Mutations in a nanobody directed at a PAS/PAC domain

The target is a PAS/PAC domain from Propionibacteriaceae: MEHAELLSRTVDQAGDAIVVIDREGLVRAWNRKAEELFGHKGADMLGEPLTAMIPERLRAPHDKGFKAAMDSGHLASDGRARRTKALRPDGSTVYVTMTFAVVTDAEGQALGSVAVAREWVRDA

The starting nanobody, numbered sequentially along its chain, is: QVQLVETGGGLVQPGGSLRLSCAASGFTFRLNYMGWARQVPGKGLEWVSYIKVNGKTAYQSSVKGRFTISRDNAKSTVYLQMNSLKPEDTAVYYCARVELKYRGGEEIPYFDYWGQGTQVTVSS

All structures and effects on binding are computed, not measured, and reflect how a predictive model judges the interface.

1. The affinity of the V53G, K56R, Y102A variant is estimated to be far lower than that of the starting design, which remains the baseline. In that design, binder V53 rests on target L26 and P49 and makes a backbone hydrogen bond to target E48, while binder K56 and Y102 lie against target D44 and A52, respectively. The variant cannot be placed reliably. Loss of nonpolar surface at 53 and 102 is a plausible cause, but the three effects cannot be separated.

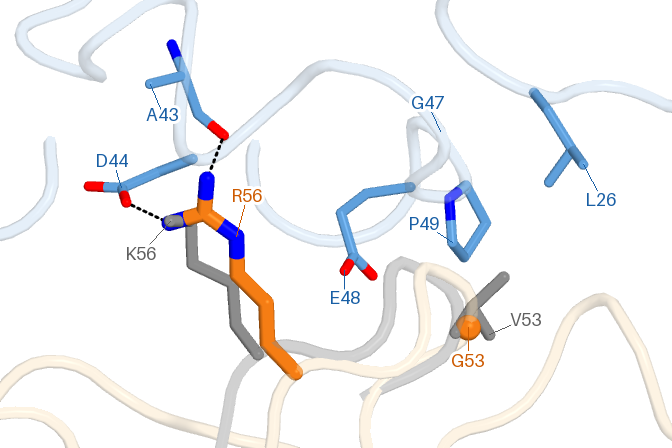
V53G and K56R are shown near target L26, D44, E48 and P49, with old side chains gray, new ones orange and target residues blue. In every panel, a dashed line is a polar contact in that particular model; the text follows the consensus of the predictions, so the two can differ.

2. A58V, E99D and K101R are predicted to produce tighter binding than the baseline, and all are carried forward. In CDR3, the shorter D99 keeps the salt bridge to target R59. K101 has no stable partner, whereas R101 pairs with target E56, though it also approaches the like charge of R59. In CDR2, position 58 stays out of steady contact and N54 gains a hydrogen bond to target E48. The added ion pair may explain the gain.

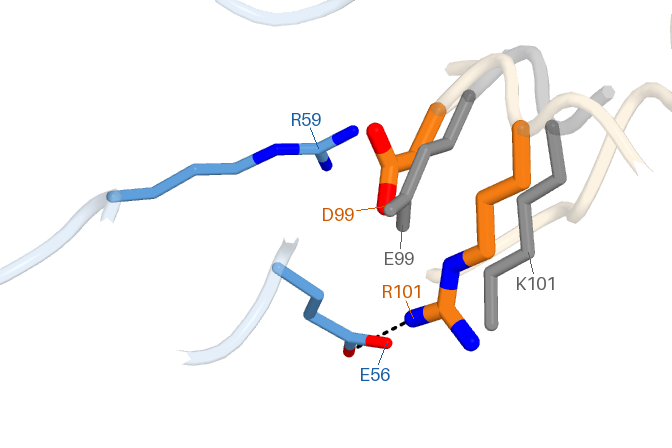
E99D and K101R are shown with target E56 and R59.

3. Versus the baseline, the L31Y, K56H variant is modelled as binding far worse. Before mutation, L31 in CDR1 touches target E24 and L26, and K56 in CDR2 forms a salt bridge with target D44. No dependable complex emerges afterward. Tyrosine may be too large for the site, or the mostly neutral histidine may suit its surroundings poorly. Neither is kept.

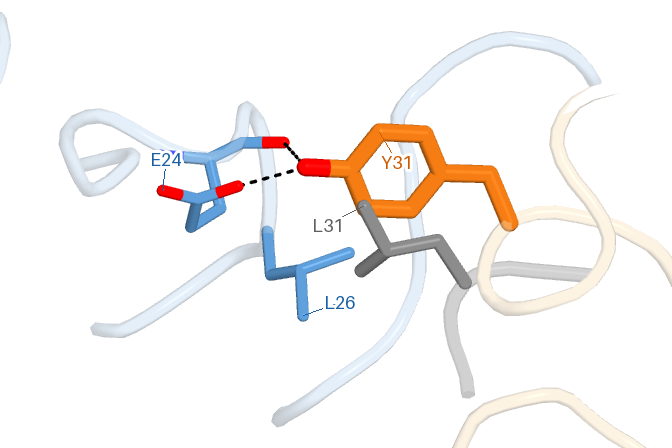
L31Y is shown with target E24 and L26.

4. Given R103I, binding is expected to fall greatly from the baseline, so arginine stays. This CDR3 residue has no persistent contact with the target, yet the isoleucine variant has no well-defined binding position. The contacts do not explain the loss.

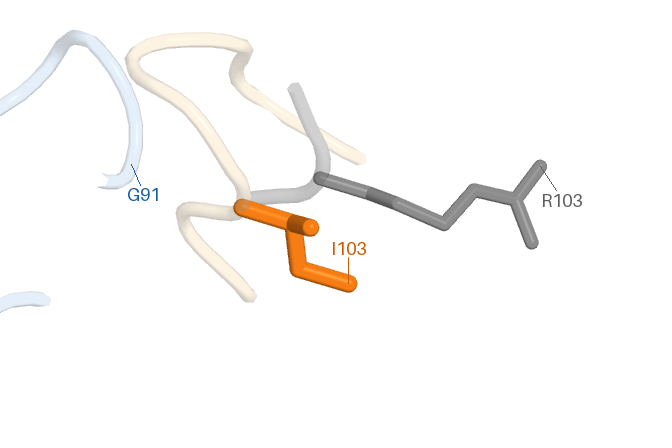
R103I is overlaid on the earlier design's pose near target G91.

5. Y33R is assessed as beneficial to predicted binding and joins the baseline. In CDR1, Y33 lies against target E48 and hydrogen-bonds to it; R33 forms a salt bridge there and also reaches target P49. A flexible cation appears to complement this carboxylate better than a neutral phenol does. Elsewhere, binder K56 gains a hydrogen bond to the target backbone at A43, binder Y102 meets target H40, and binder G105 shifts its backbone bond from target D90 to P89. Binder N54 gives up hydrogen bonds to target D44 and E48, though its backbone bond to E48 persists.

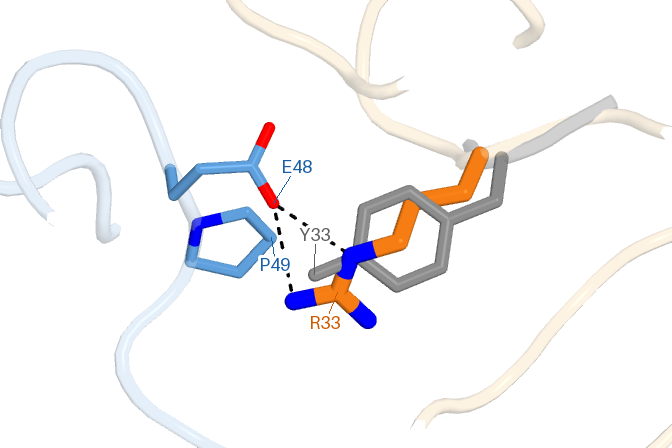
Y33R is shown with target E48 and P49.

6. K52R, K56R and V58F, all in CDR2, seem in the prediction to hurt binding, and the baseline stands. Like the lysines they replace, R52 lies against target E48 and R56 pairs with target D44, while F58 finds no steady partner. Binder R52 and N54 gain hydrogen bonds to the backbone of D44, but those from binder positions 56 and 105 to target A43 and P89 disappear. This exchange does not single out a cause.

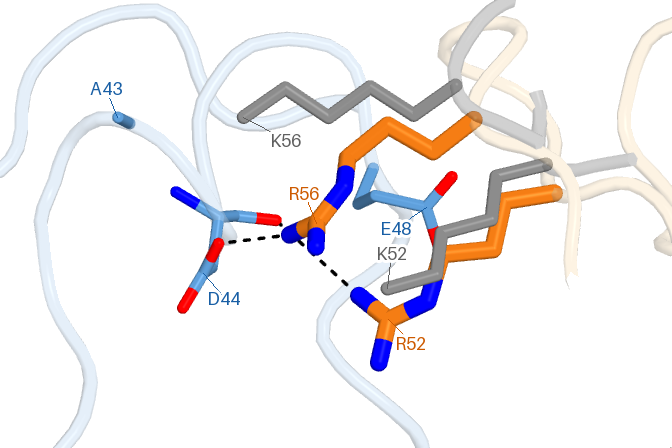
K52R and K56R are shown with target A43, D44 and E48.

7. The V53A, N54P, G104L variant has an estimated affinity far below the baseline's and is set aside. Binder N54 normally fits against target G47 and E48, hydrogen-bonds to the backbone of target L46, and bonds to E48 through its own backbone. Proline has neither a side-chain amide nor a backbone NH, and alanine at 53 offers less surface to target L26 and P49. Either could explain why no reliable complex is found, as could leucine at 104 in CDR3, where glycine only grazes target P89 and D90.

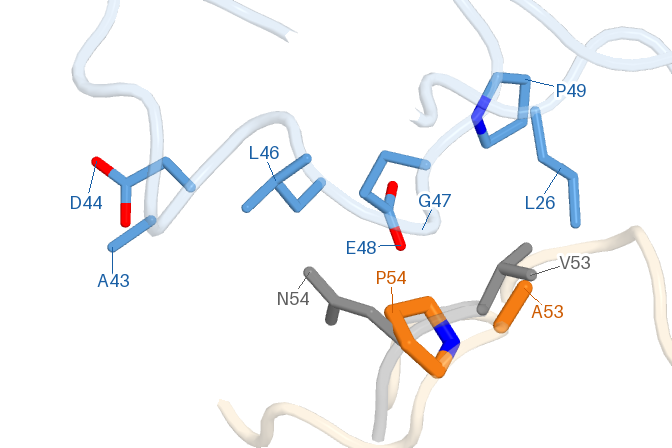
N54P and V53A are overlaid on the earlier design's pose near target L26, L46, G47, E48 and P49.

8. R33F and D99G, compared with the baseline, produce much looser computed binding and are not retained. They remove the charges that pair with target E48 and R59, respectively, and the variant's placement becomes uncertain. Phenylalanine might still cover target P49, but neither replacement can form a salt bridge, which suggests that at least one of these ion pairs matters.

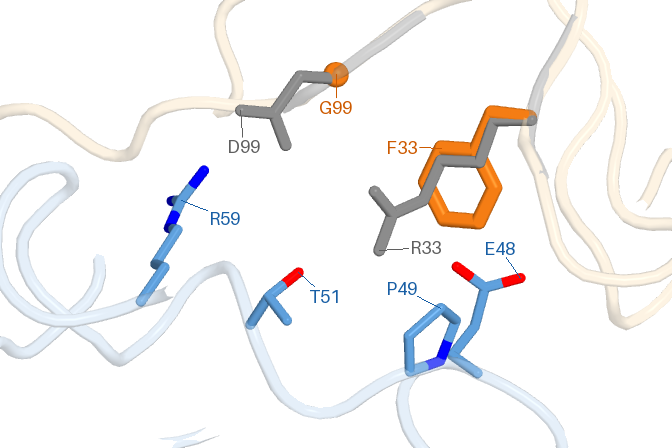
R33F and D99G are overlaid on the earlier design's pose near target E48, P49, T51 and R59.

9. Against the baseline, the N54P, Y102L variant is predicted to bind far worse and is dropped. Its bound geometry is unresolved. Proline again removes the donors that link CDR2 to target L46 and E48, while leucine replaces a CDR3 ring that rests on target H40 and P89. The repeat casts suspicion on N54P without isolating it.

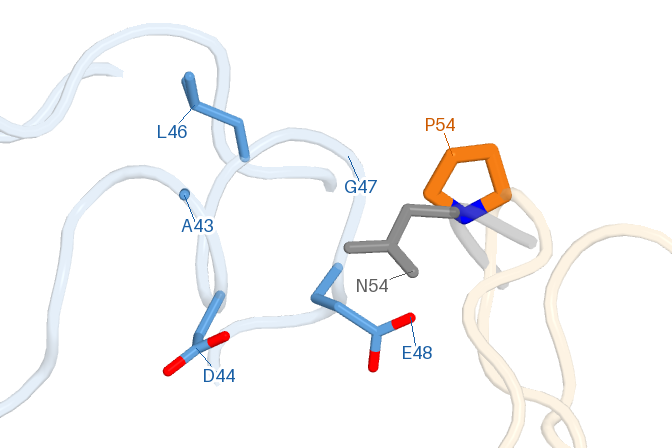
N54P is overlaid on the earlier design's pose near target D44, L46, G47 and E48.

10. With L31M and V53R, the model expects sharply diminished binding, leaving the baseline unchanged. Binder L31 and V53 both touch target L26, with target E24 and P49 as their other respective partners. The variant yields no trustworthy structure, but a long, charged arginine seems ill suited to valine's nonpolar site. Methionine may also contribute.

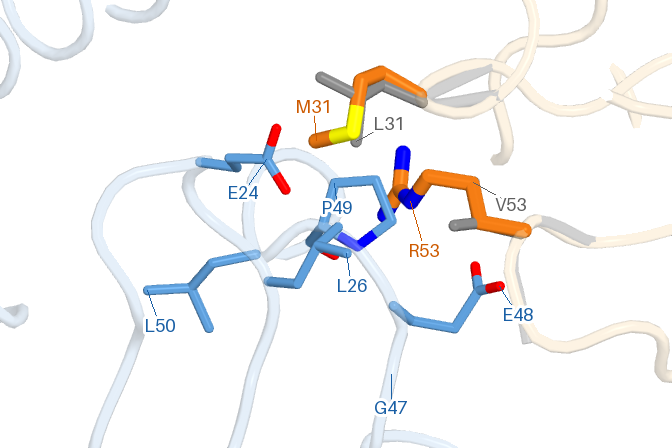
V53R and L31M are overlaid on the earlier design's pose near target E24, L26 and P49.

11. For V53W with R101K, the computed verdict is strongly detrimental relative to the baseline, and the pair is discarded. No convincing binding arrangement is found. Lysine preserves the charge that binder R101 presents to target E56, whereas tryptophan greatly enlarges the side chain facing target L26 and P49. Crowding at 53 is therefore the likelier explanation.

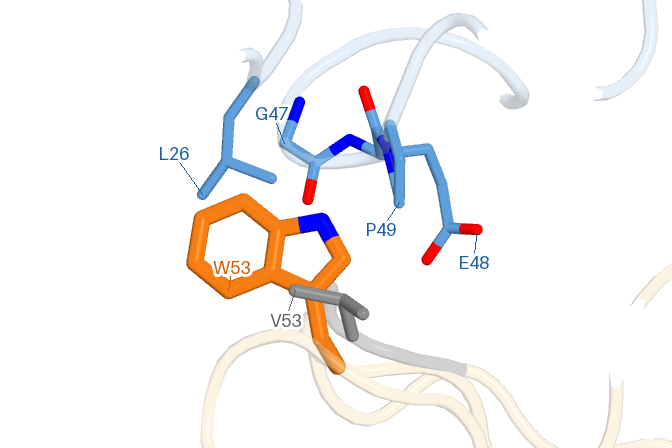
V53W is overlaid on the earlier design's pose near target L26, G47, E48 and P49.

12. N54Y, L100H and G104L appear to weaken modelled binding severely, so the baseline holds. In CDR3, L100 only brushes target A52 and R59, as G104 does target P89 and D90. Binder N54 is closely fitted to target residues 46 to 48, where a bulky ring probably cannot reproduce its hydrogen bonding. The variant cannot be positioned with confidence, and the CDR3 mutations may share responsibility.

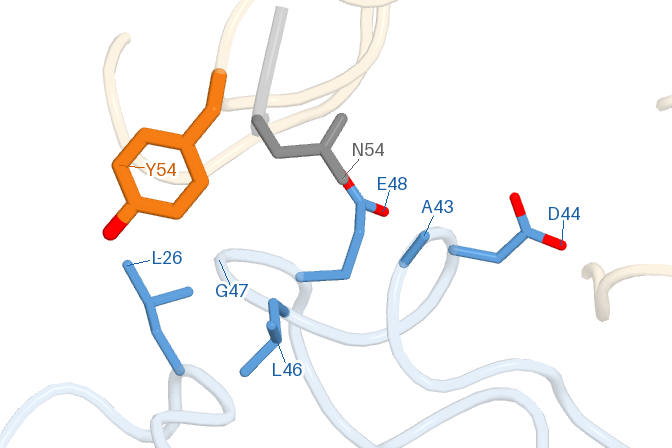
N54Y is overlaid on the earlier design's pose near target D44, L46, G47 and E48.

13. The affinity of the R101K, R103P, E106K variant is estimated to be higher than the baseline's, and these CDR3 mutations are adopted. K101 keeps the salt bridge to target E56 without arginine's close approach to target R59, possibly easing repulsion. Binder R33 gains a hydrogen bond to target T51. Meanwhile, binder residues 102, 103, 105 and 106 lose their contacts with target P89, and Y102 leaves target H40, so these contacts seem dispensable. That proline is accepted at 103 in this company, whereas isoleucine alone is not, may reflect loop shape more than a need for charge.

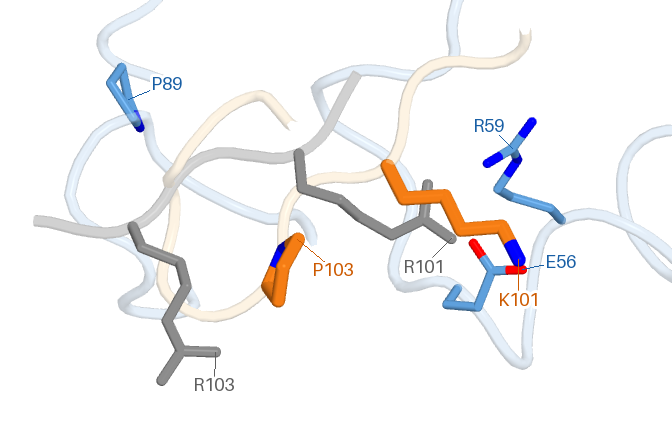
R101K and R103P are shown with target E56, R59 and P89.

14. K56R and F111M produce predicted binding about equivalent to the baseline's and are not carried forward. Arginine at 56 makes the same salt bridge to target D44 as lysine, and position 111 in CDR3 has no lasting target contact with either side chain. The similar outcome fits the conserved chemistry.

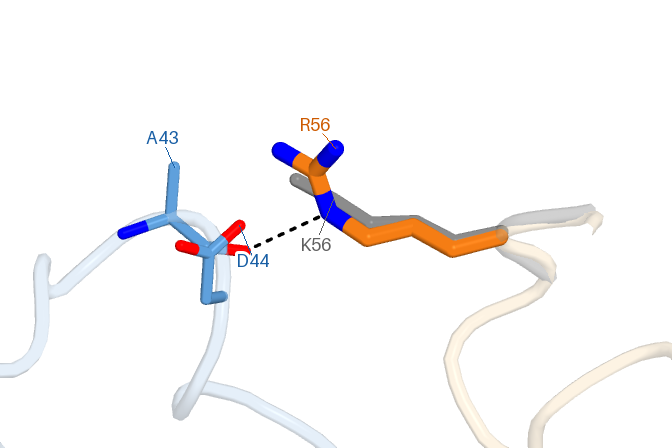
K56R is shown with target A43 and D44.

15. Versus the baseline, the L31I, K56I variant is predicted to bind better, and both mutations are kept. Binder I31 retains leucine's contacts with target E24 and L26. Binder I56 gives up the salt bridge to target D44 and only skims A43 and D44, so that ion pair appears unnecessary. Beta-branched side chains may improve local fit or loop conformation, but the contacts do not account for the gain.

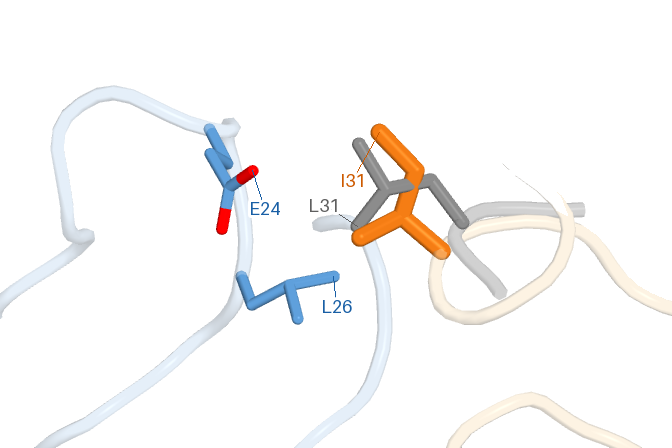
L31I is shown with target E24 and L26.

The best design is variant 15, which carries L31I, Y33R, K56I, A58V, E99D, R103P and E106K, with position 101 back at its original lysine. It has a confidently modelled interface and is predicted to bind far better than the starting nanobody. Its sequence is: QVQLVETGGGLVQPGGSLRLSCAASGFTFRINRMGWARQVPGKGLEWVSYIKVNGITVYQSSVKGRFTISRDNAKSTVYLQMNSLKPEDTAVYYCARVDLKYPGGKEIPYFDYWGQGTQVTVSS

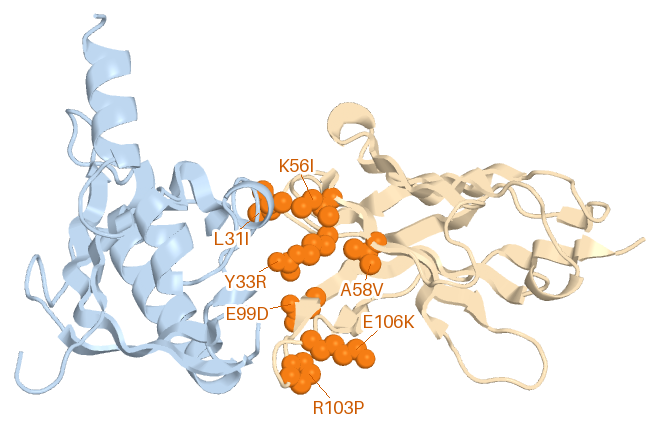
The final complex is shown with the target pale blue, the binder pale orange and side chains that differ from the start as orange spheres.

For this target, the predictions favor complementary charges around a small, closely fitted patch. Binder R30, R33 and K101 meet target E24, E48 and E56, respectively, and binder D99 meets target R59; of these, only arginine at 33 is supported by an isolated mutation. Target L26 and P49 are best served by modest aliphatic side chains, isoleucine at binder position 31 and valine at 53. Beside them, binder N54 hydrogen-bonds to the target backbone and K52 lies against target E48, while binder Y102 covers target T51 and A52. Binder position 56 needs no charge.

The predictions disfavor shrinking, enlarging or charging V53, placing proline or tyrosine at 54, introducing a ring at 31, removing the ring at 102, and stripping the charges from 33 and 99, although each warning rests on combined mutations. They also disfavor isoleucine at 103, a reminder that a loop residue with little target contact can still matter greatly.